Researcher: The starting design is an antibody Fv against a peptidoglycan-binding protein from an Acidobacteriota bacterium. How does it sit?

Target, possibly one domain of the protein: MTDQDLKNKYQPVADFMSHNGFQIQHFHVQDGKAVLSAVAPTEYLKARAWDEIKKIDSSFSDLQHDISLGSGAMYVVKSGDNLSNISKAFYGNPNQYPKIAQANNIANPDKIQVGQQLKIPAA

Starting design: VH: QVQLQQPGADLVRPGVSVKLSCKASGYTFTDHNMNWVKQRPGQGLEWIGMIFPEFDFTRLSQKFKDKATLTVDKSSSTAYMQLSSPTSEDSAVYYCARNAEKSTAFDYWGQGTLVTVSA VL: DIVLTQSPASLTVSLGQRATISCRASKSLTDYGVTYLEWYQQKPGQPPKLLIYRASTLQSGIPARFSGSGSRTDFTLTINPVEADDVATYYCQQGEDFPLTFGGGTKLEIK

Folding the sequences together gives this model.
């Protein structure tokens, strides 16, 4: 198995992390193992990353991993967003959007603007 | 054990506002959102709105924005729904239901209050 | 508003048979790998009771003869085998978007 084969094997996990607000610290191959370290923005996403790894290989014997929990994320509001769908993305639960509203002093959660920066609490 | 206690019935004259109660026990009241659901006799379920007790924050279905008002009393772990200007269309069973901790599902329901708006 | 269309409106099955209930949504209920579709059972004179959440996860205390499947817009509740205690009306409910909405219900009867 080549280094490229190992990196290709775990690339879906790195892609998941890139699309979900993780800070990837390392993703490379060393001594016949893939090395993947990252900081998760929320507890929910940390658990999801673990699930994505197990989907690839439940033993993950060829992976050295270190996924830690950070202090949240900064999110830039995109066209079509509301706090509910942002809450789904980061917490897997749209009913957590008041945490985002409170963290950003948003009185009316239905009035967010494209390009607005939001602090997403980790928990 | 989780319980949501509602009075069984309330007979209401047209135009006289009524305030329905839902007393929660067996869990930390502010950790779960509370919903209100309407069911007319022999008919389906209709979501009225949700209140977030920790933030005293509400969302209402547009249909009910001028009909229902949701409040909570955290000290008594009680949710309330007030129906303004009731008509015969408001005769129904009204359930309170809480959201489950990790999903949008309603995992516990009250027994419902039958509201009858007399002619 | 998301419309949930249940079919059939009623069905009659024999004890021990399979019952299949459909719920179709007017837009996808699947976002970021989570499906926001719940199933409830309601017996006459009782509140609804949660059976299945997130389309396919069985609620604690619910018998394994209940199962849910589907994603995005097309969902199925399966009862196999049907028992006498299953006489009820079944509702789907979406948690994808406010306002929350329910399907019209499906009455299950036993021959």
């Amino acid at each position: 198995m080549t280094d490229q084969d190992l990196k290709n094997k775990y690339q879906p996990v790195a892609d998941f992390m890139s699309h979900n607000g993780f800070q990837i610290q390392h993703f490379h191959v060393q001594d016949g193992k893939a090395v993947l370290s990252a900081v998760a923005p929320t507890e929910y996403l940390k658990a999801r990353a673990w699930d994505e790894i197990k989907k690839i290989d439940s033993s993950f014997s060829d992976l050295q991993h270190d996924i830690s929990l950070g202090s949240g994320a900064m999110y830039v509001v995109k066209s079509g967003d509301n706090l509910s769908n942002i809450s789904k993305a980061f917490y897997g639960n749209p009913n957590q959007y008041p945490k985002i509203a409170q963290a950003n002093n948003i009185a009316n959660p239905d009035k967010i603007q494209v390009g607005q920066q939001l602090k997403i609490p980790a928990a | 054990q989780v319980q949501l206690q509602q009075p069984g019935a309330d007979l209401v004259r047209p135009g006289v506002s009524v305030k329905l109660s839902c007393k929660a026990s067996g869990y930390t009241f502010t950790d779960h959102n509370m919903n209100w659901v309407k069911q007319r006799p022999g008919q389906g379920l209709e979501w009225i709105g949700m209140i977030f007790p920790e933030f005293d924050f509400t969302r209402l279905s547009q249909k009910f924005k001028d009909k229902a008002t949701l409040t909570v009393d955290k000290s008594s772990s009680t949710a309330y729904m007030q129906l303004s200007s009731p008509t015969s269309e408001d005769s129904a069973v009204y359930y309170c239901a809480r959201n489950a901790e990790k999903s949008t599902a309603f995992d516990y329901w009250g027994q419902g209050t039958l509201v009858t708006v007399s002619a | 508003d998301i419309v949930l269309t249940q079919s059939p409106a009623s069905l009659t099955v024999s004890l021990g048979q399979r019952a299949t209930i459909s719920c179709r949504a007017s837009k996808s209920l699947t976002d970021y790998g989570v499906t926001y579709l719940e199933w409830y059972q309601q017996k006459p004179g009782q509140p609804p009771k949660l059976l299945i959440y997130r389309a396919s996860t069985l609620q604690s205390g619910i018998p394994a003869r209940f199962s849910g499947s589907g994603s995005r817009t097309d969902f199925t509740l399966t009862i196999n085998p049907v028992e006498a205690d299953d006489v009820a009306t079944y509702y789907c409910q979406q948690g994808e978007d406010f306002p929350l909405t329910f399907g019209g219900g499906t009455k299950l009867e036993i021959k």

Modeller: Every structure and binding outcome here is a computer prediction, not a measurement. Numbering is sequential along each chain, and binder residues are marked heavy or light.

In CDR-H2, heavy F52, F55 and F57 gather around target P98, while heavy M50 rests on target N95. Light D31 and E96 form salt bridges with target K88, and light Y32 and Y36 lie against that same lysine.

Researcher: What does the first step, heavy F55H/light D97Y, do?

Modeller: Heavy F55 lies against target P98, K99 and Q102, while light D97 has no steady partner. Predicted binding is much weaker, and no reliable pose emerges. The smaller, more polar histidine may cover that patch poorly, but either replacement could be responsible.

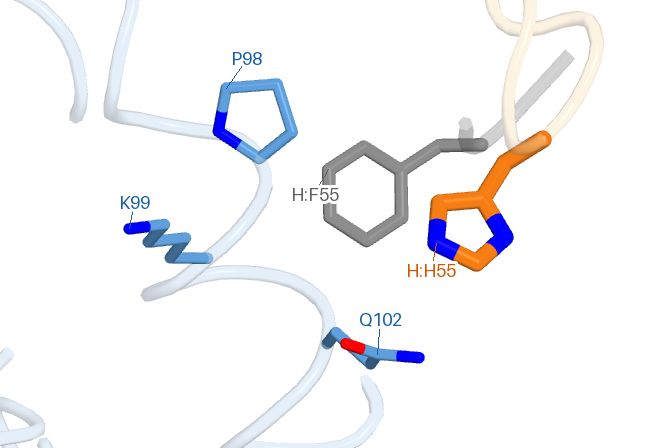
Heavy F55H overlaid on the earlier pose, with the old side chain gray, the new one orange and target P98, K99 and Q102 blue. Dashes in these pictures mark polar contacts in a single prediction; the text goes by what most predictions agree on, which may be fewer bonds.

Researcher: What about heavy F57L?

Modeller: Heavy F57 contacts target P98. Predicted affinity decreases sharply, and the binder cannot be placed with confidence. Leucine is still hydrophobic, so with these particular neighbours the broad face of the ring may be what counts.

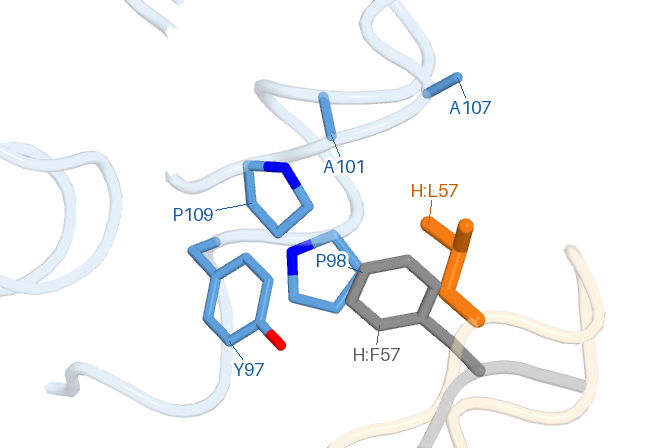
Heavy F57L beside target Y97, P98, A101 and P109.

Researcher: And heavy F52Y/F55L?

Modeller: Heavy F52 touches target N95, Y97 and P98, and heavy F55 touches target P98, K99 and Q102. The pair is predicted to bind more weakly. Heavy Y52 keeps only target P98, heavy L55 lets go of target K99, and heavy M50 loses target N95. An added hydroxyl or a lost ring may loosen the cluster, though the effects cannot be separated.

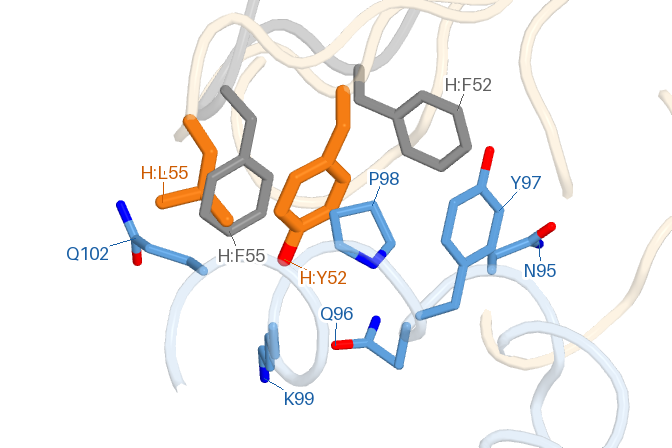
Heavy F52Y/F55L with target N95, Y97, P98, K99 and Q102.

Researcher: How does heavy N99Y/light V34H fare?

Modeller: Heavy N99 only grazes target N95, as light V34 does target Y44 and G92. The step is predicted to be very damaging, and it yields no dependable pose. Both new side chains are larger, so crowding at either site is plausible.

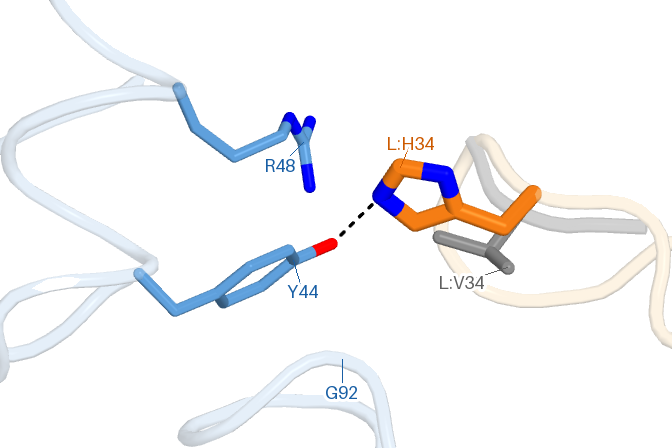
Light V34H near target Y44, R48 and G92.

Researcher: What happens with light D31N/Y36G?

Modeller: Light D31 pairs with the charge of target K88. Light Y36 covers target K88, G92 and P94 and hydrogen-bonds to the backbone of that glycine. The combination is expected to reduce affinity greatly, and its binding mode is unresolved. Asparagine removes a charge, while glycine removes a side chain and frees the backbone. Either could account for the loss.

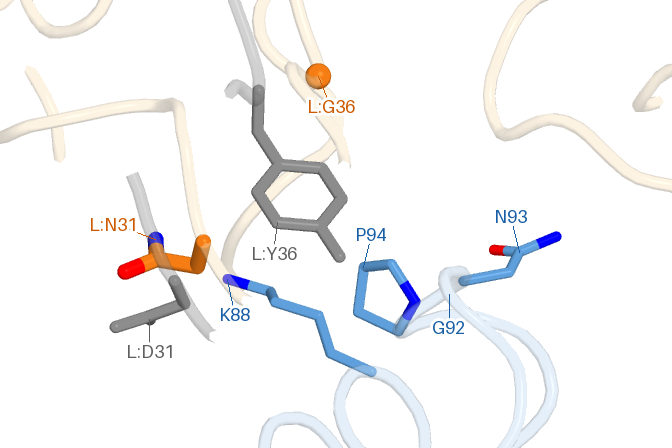
Light D31N/Y36G with target K88, G92, N93 and P94.

Researcher: And heavy F52I?

Modeller: This replaces the ring lying across target N95, Y97 and P98. Predicted binding is far weaker, with no trustworthy pose. Branched isoleucine probably cannot reproduce the fit of a flat phenyl ring. The starting design remains the running best.

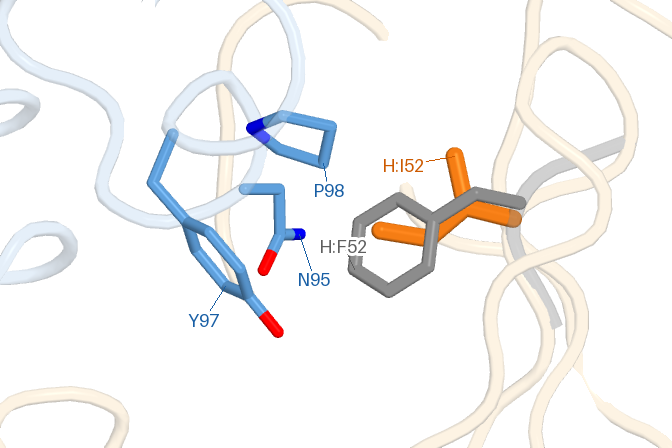
Heavy F52I against target N95, Y97 and P98.

Researcher: What does light Y36K do?

Modeller: It removes the tyrosine that covers target K88, G92 and P94, along with its hydrogen bond. Predicted affinity increases, and this becomes the running best.

The lysine itself only brushes target K88, G92, N93 and P94. Elsewhere, heavy N99 gains a hydrogen bond to target N95, and heavy K102 gains a backbone hydrogen bond to target N93. Heavy F52 trades target N95 and Y97 for target K99, which heavy F55 releases. A slimmer, flexible side chain may let the Fv settle differently, bringing CDR-H3 against the target loop.

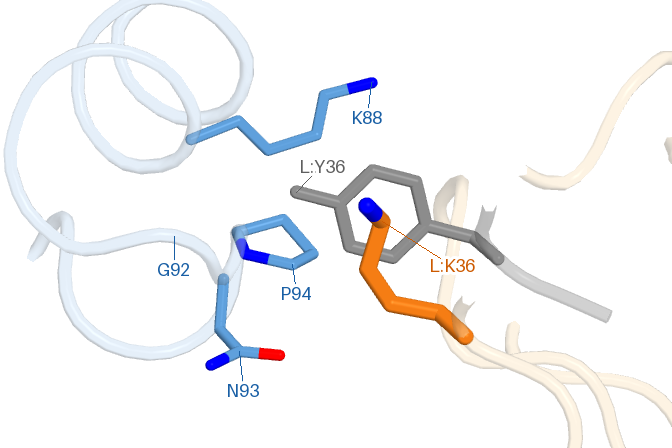
Light Y36K beside target K88, G92, N93 and P94.

Researcher: With light K36 carried forward, what about light E96S?

Modeller: Light E96 holds target K88 through a salt bridge and a backbone hydrogen bond. The variant is predicted to bind much more weakly, and its placement is uncertain. Serine is short and neutral, so the loss of charge pairing is the likely cause.

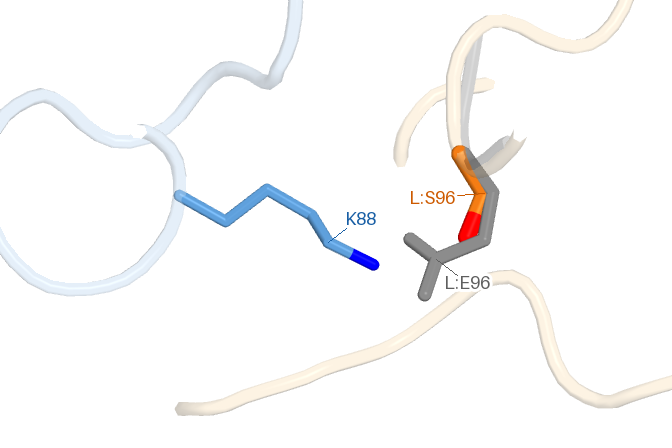
Light E96S overlaid on the earlier pose, next to target K88.

Researcher: How does light K36W compare?

Modeller: Light K36 makes only glancing contact with target K88 and the loop from G92 to P94. Predicted affinity decreases steeply, leaving no reliable pose. Lysine does better here than tyrosine, and tryptophan far worse than lysine, which suggests that rigid bulk hinders the approach to this loop.

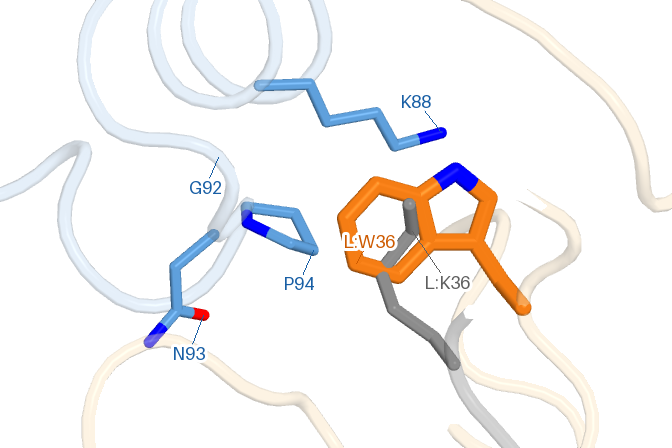
Light K36W with target K88, G92, N93 and P94.

Researcher: What about light F98M?

Modeller: In the running best, light F98 nestles among target S84, P94, N95 and Y97. The replacement is predicted to be severely damaging. There is no credible pose to inspect, but flexible methionine may fill this space less well than a rigid ring.

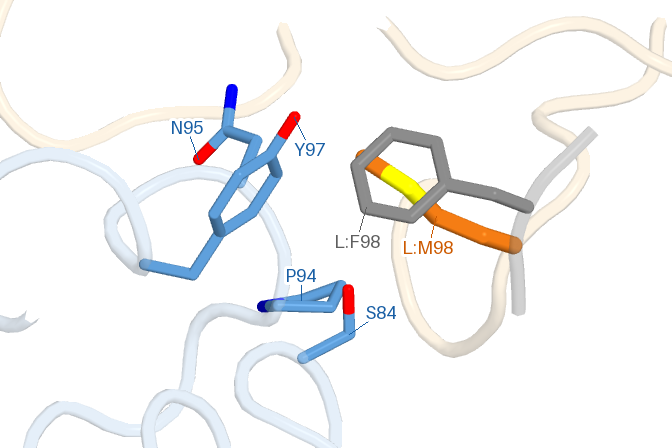
Light F98M among target S84, P94, N95 and Y97.

Researcher: And heavy T104Q/light F98M?

Modeller: Heavy T104 sits against target P94 and N95, which light F98 also touches. Predicted binding is again much weaker than for the running best, with no settled pose. Light F98M is damaging alone, so the glutamine fails to rescue it, but its own effect is unknown.

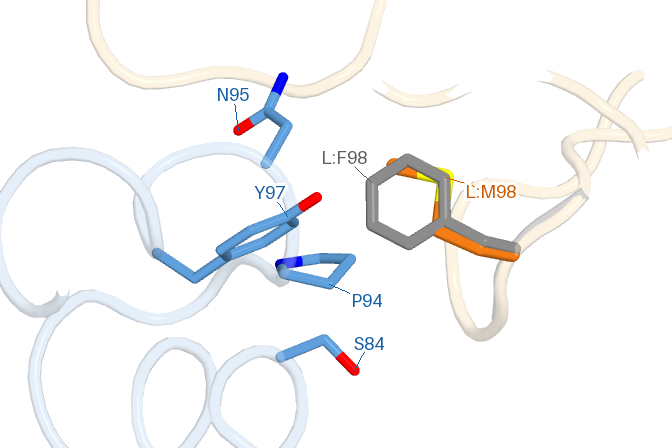
Light F98M from the paired variant, overlaid on the earlier pose near target S84, P94, N95 and Y97.

Researcher: What comes of heavy M50N?

Modeller: Heavy M50 leans on target N95. The replacement is expected to reduce affinity substantially, and no convincing arrangement appears. Although its partner is polar, methionine probably supplies reach and nonpolar packing that the shorter asparagine lacks.

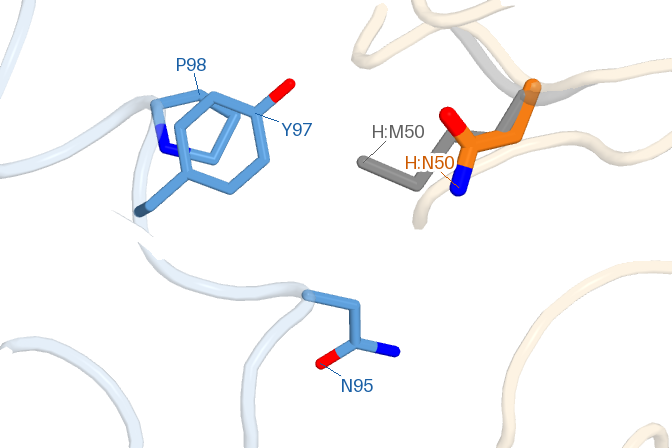
Heavy M50N overlaid on the earlier pose, with target N95, Y97 and P98.

Researcher: How about light Y32L?

Modeller: Light Y32 lies against target K88 and A89 and makes backbone hydrogen bonds to target Y44 and R48. This variant is predicted to bind far more weakly, and its contacts cannot be read reliably. Backbone bonds do not strictly require tyrosine, but its ring may both cover the target helix and hold CDR-L1 in position to form them.

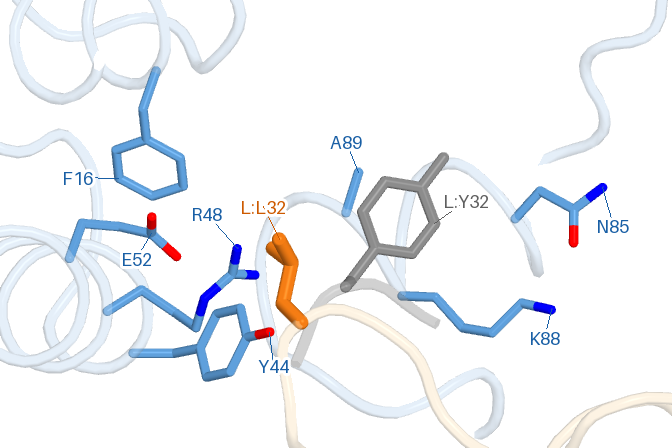
Light Y32L overlaid on the earlier pose, near target Y44, R48, K88 and A89.

Researcher: What does heavy F55Y/F57L do?

Modeller: In the running best, heavy F55 touches target P98 and Q102, and heavy F57 touches target Y97, P98, A101 and P109. The pair is predicted to bind more tightly, and both replacements join the running best.

Heavy Y55 lies against target A101, Q102 and I106 and hydrogen-bonds to the backbone of that isoleucine. Heavy L57 keeps target Y97, P98 and P109, and heavy R59 gains contact with target Y97. The tyrosine hydroxyl plausibly adds an anchor, making a smaller neighbour acceptable. Heavy F57L alone is damaging in the starting design, but both heavy Y55 and light K36 differ here, so no single replacement can take credit for the reversal.

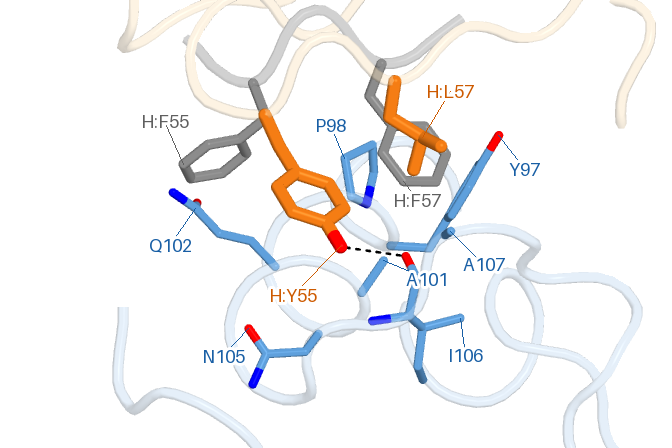
Heavy F55Y/F57L with target Y97, P98, A101, Q102 and I106.

Researcher: Which design is best overall?

Modeller: The one with light Y36K and heavy F55Y/F57L. Its predicted binding is much stronger than that of the starting design, and its modelled interface is moderately confident.

Final design: VH: QVQLQQPGADLVRPGVSVKLSCKASGYTFTDHNMNWVKQRPGQGLEWIGMIFPEYDLTRLSQKFKDKATLTVDKSSSTAYMQLSSPTSEDSAVYYCARNAEKSTAFDYWGQGTLVTVSA VL: DIVLTQSPASLTVSLGQRATISCRASKSLTDYGVTKLEWYQQKPGQPPKLLIYRASTLQSGIPARFSGSGSRTDFTLTINPVEADDVATYYCQQGEDFPLTFGGGTKLEIK

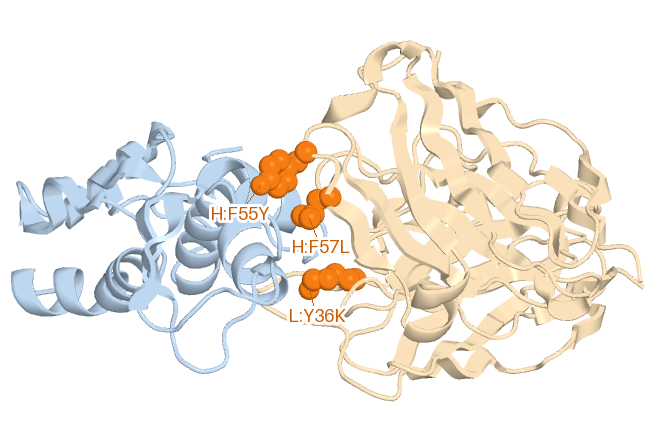
The whole final complex, with the target pale blue, the binder pale orange and the side chains that differ from the start as orange spheres.

Researcher: What does this target want from a binder?

Modeller: Around target K88, the predictions favor acidic side chains and an aromatic cover. Light D31, E96 and D97 all form salt bridges with it in the final design, and light Y32 lies alongside. The evidence is clearest for light E96 and Y32, each replaced on its own.

Along the target stretch from N93 to Y97, they favor a ring at light 98 and a long nonpolar side chain at heavy 50, with hydrogen bonds from CDR-H3. At light 36, flexible lysine is preferred to tyrosine or tryptophan.

Around target P98 and out to I106, they favor phenylalanine at heavy 52 and a hydrogen-bonding tyrosine at heavy 55, paired with leucine at heavy 57.

They argue against trading the rings at heavy 52, light 32 or light 98 for aliphatic side chains, putting short polar residues at heavy 50 or light 96, and assuming that leucine at heavy 57 works regardless of its surroundings.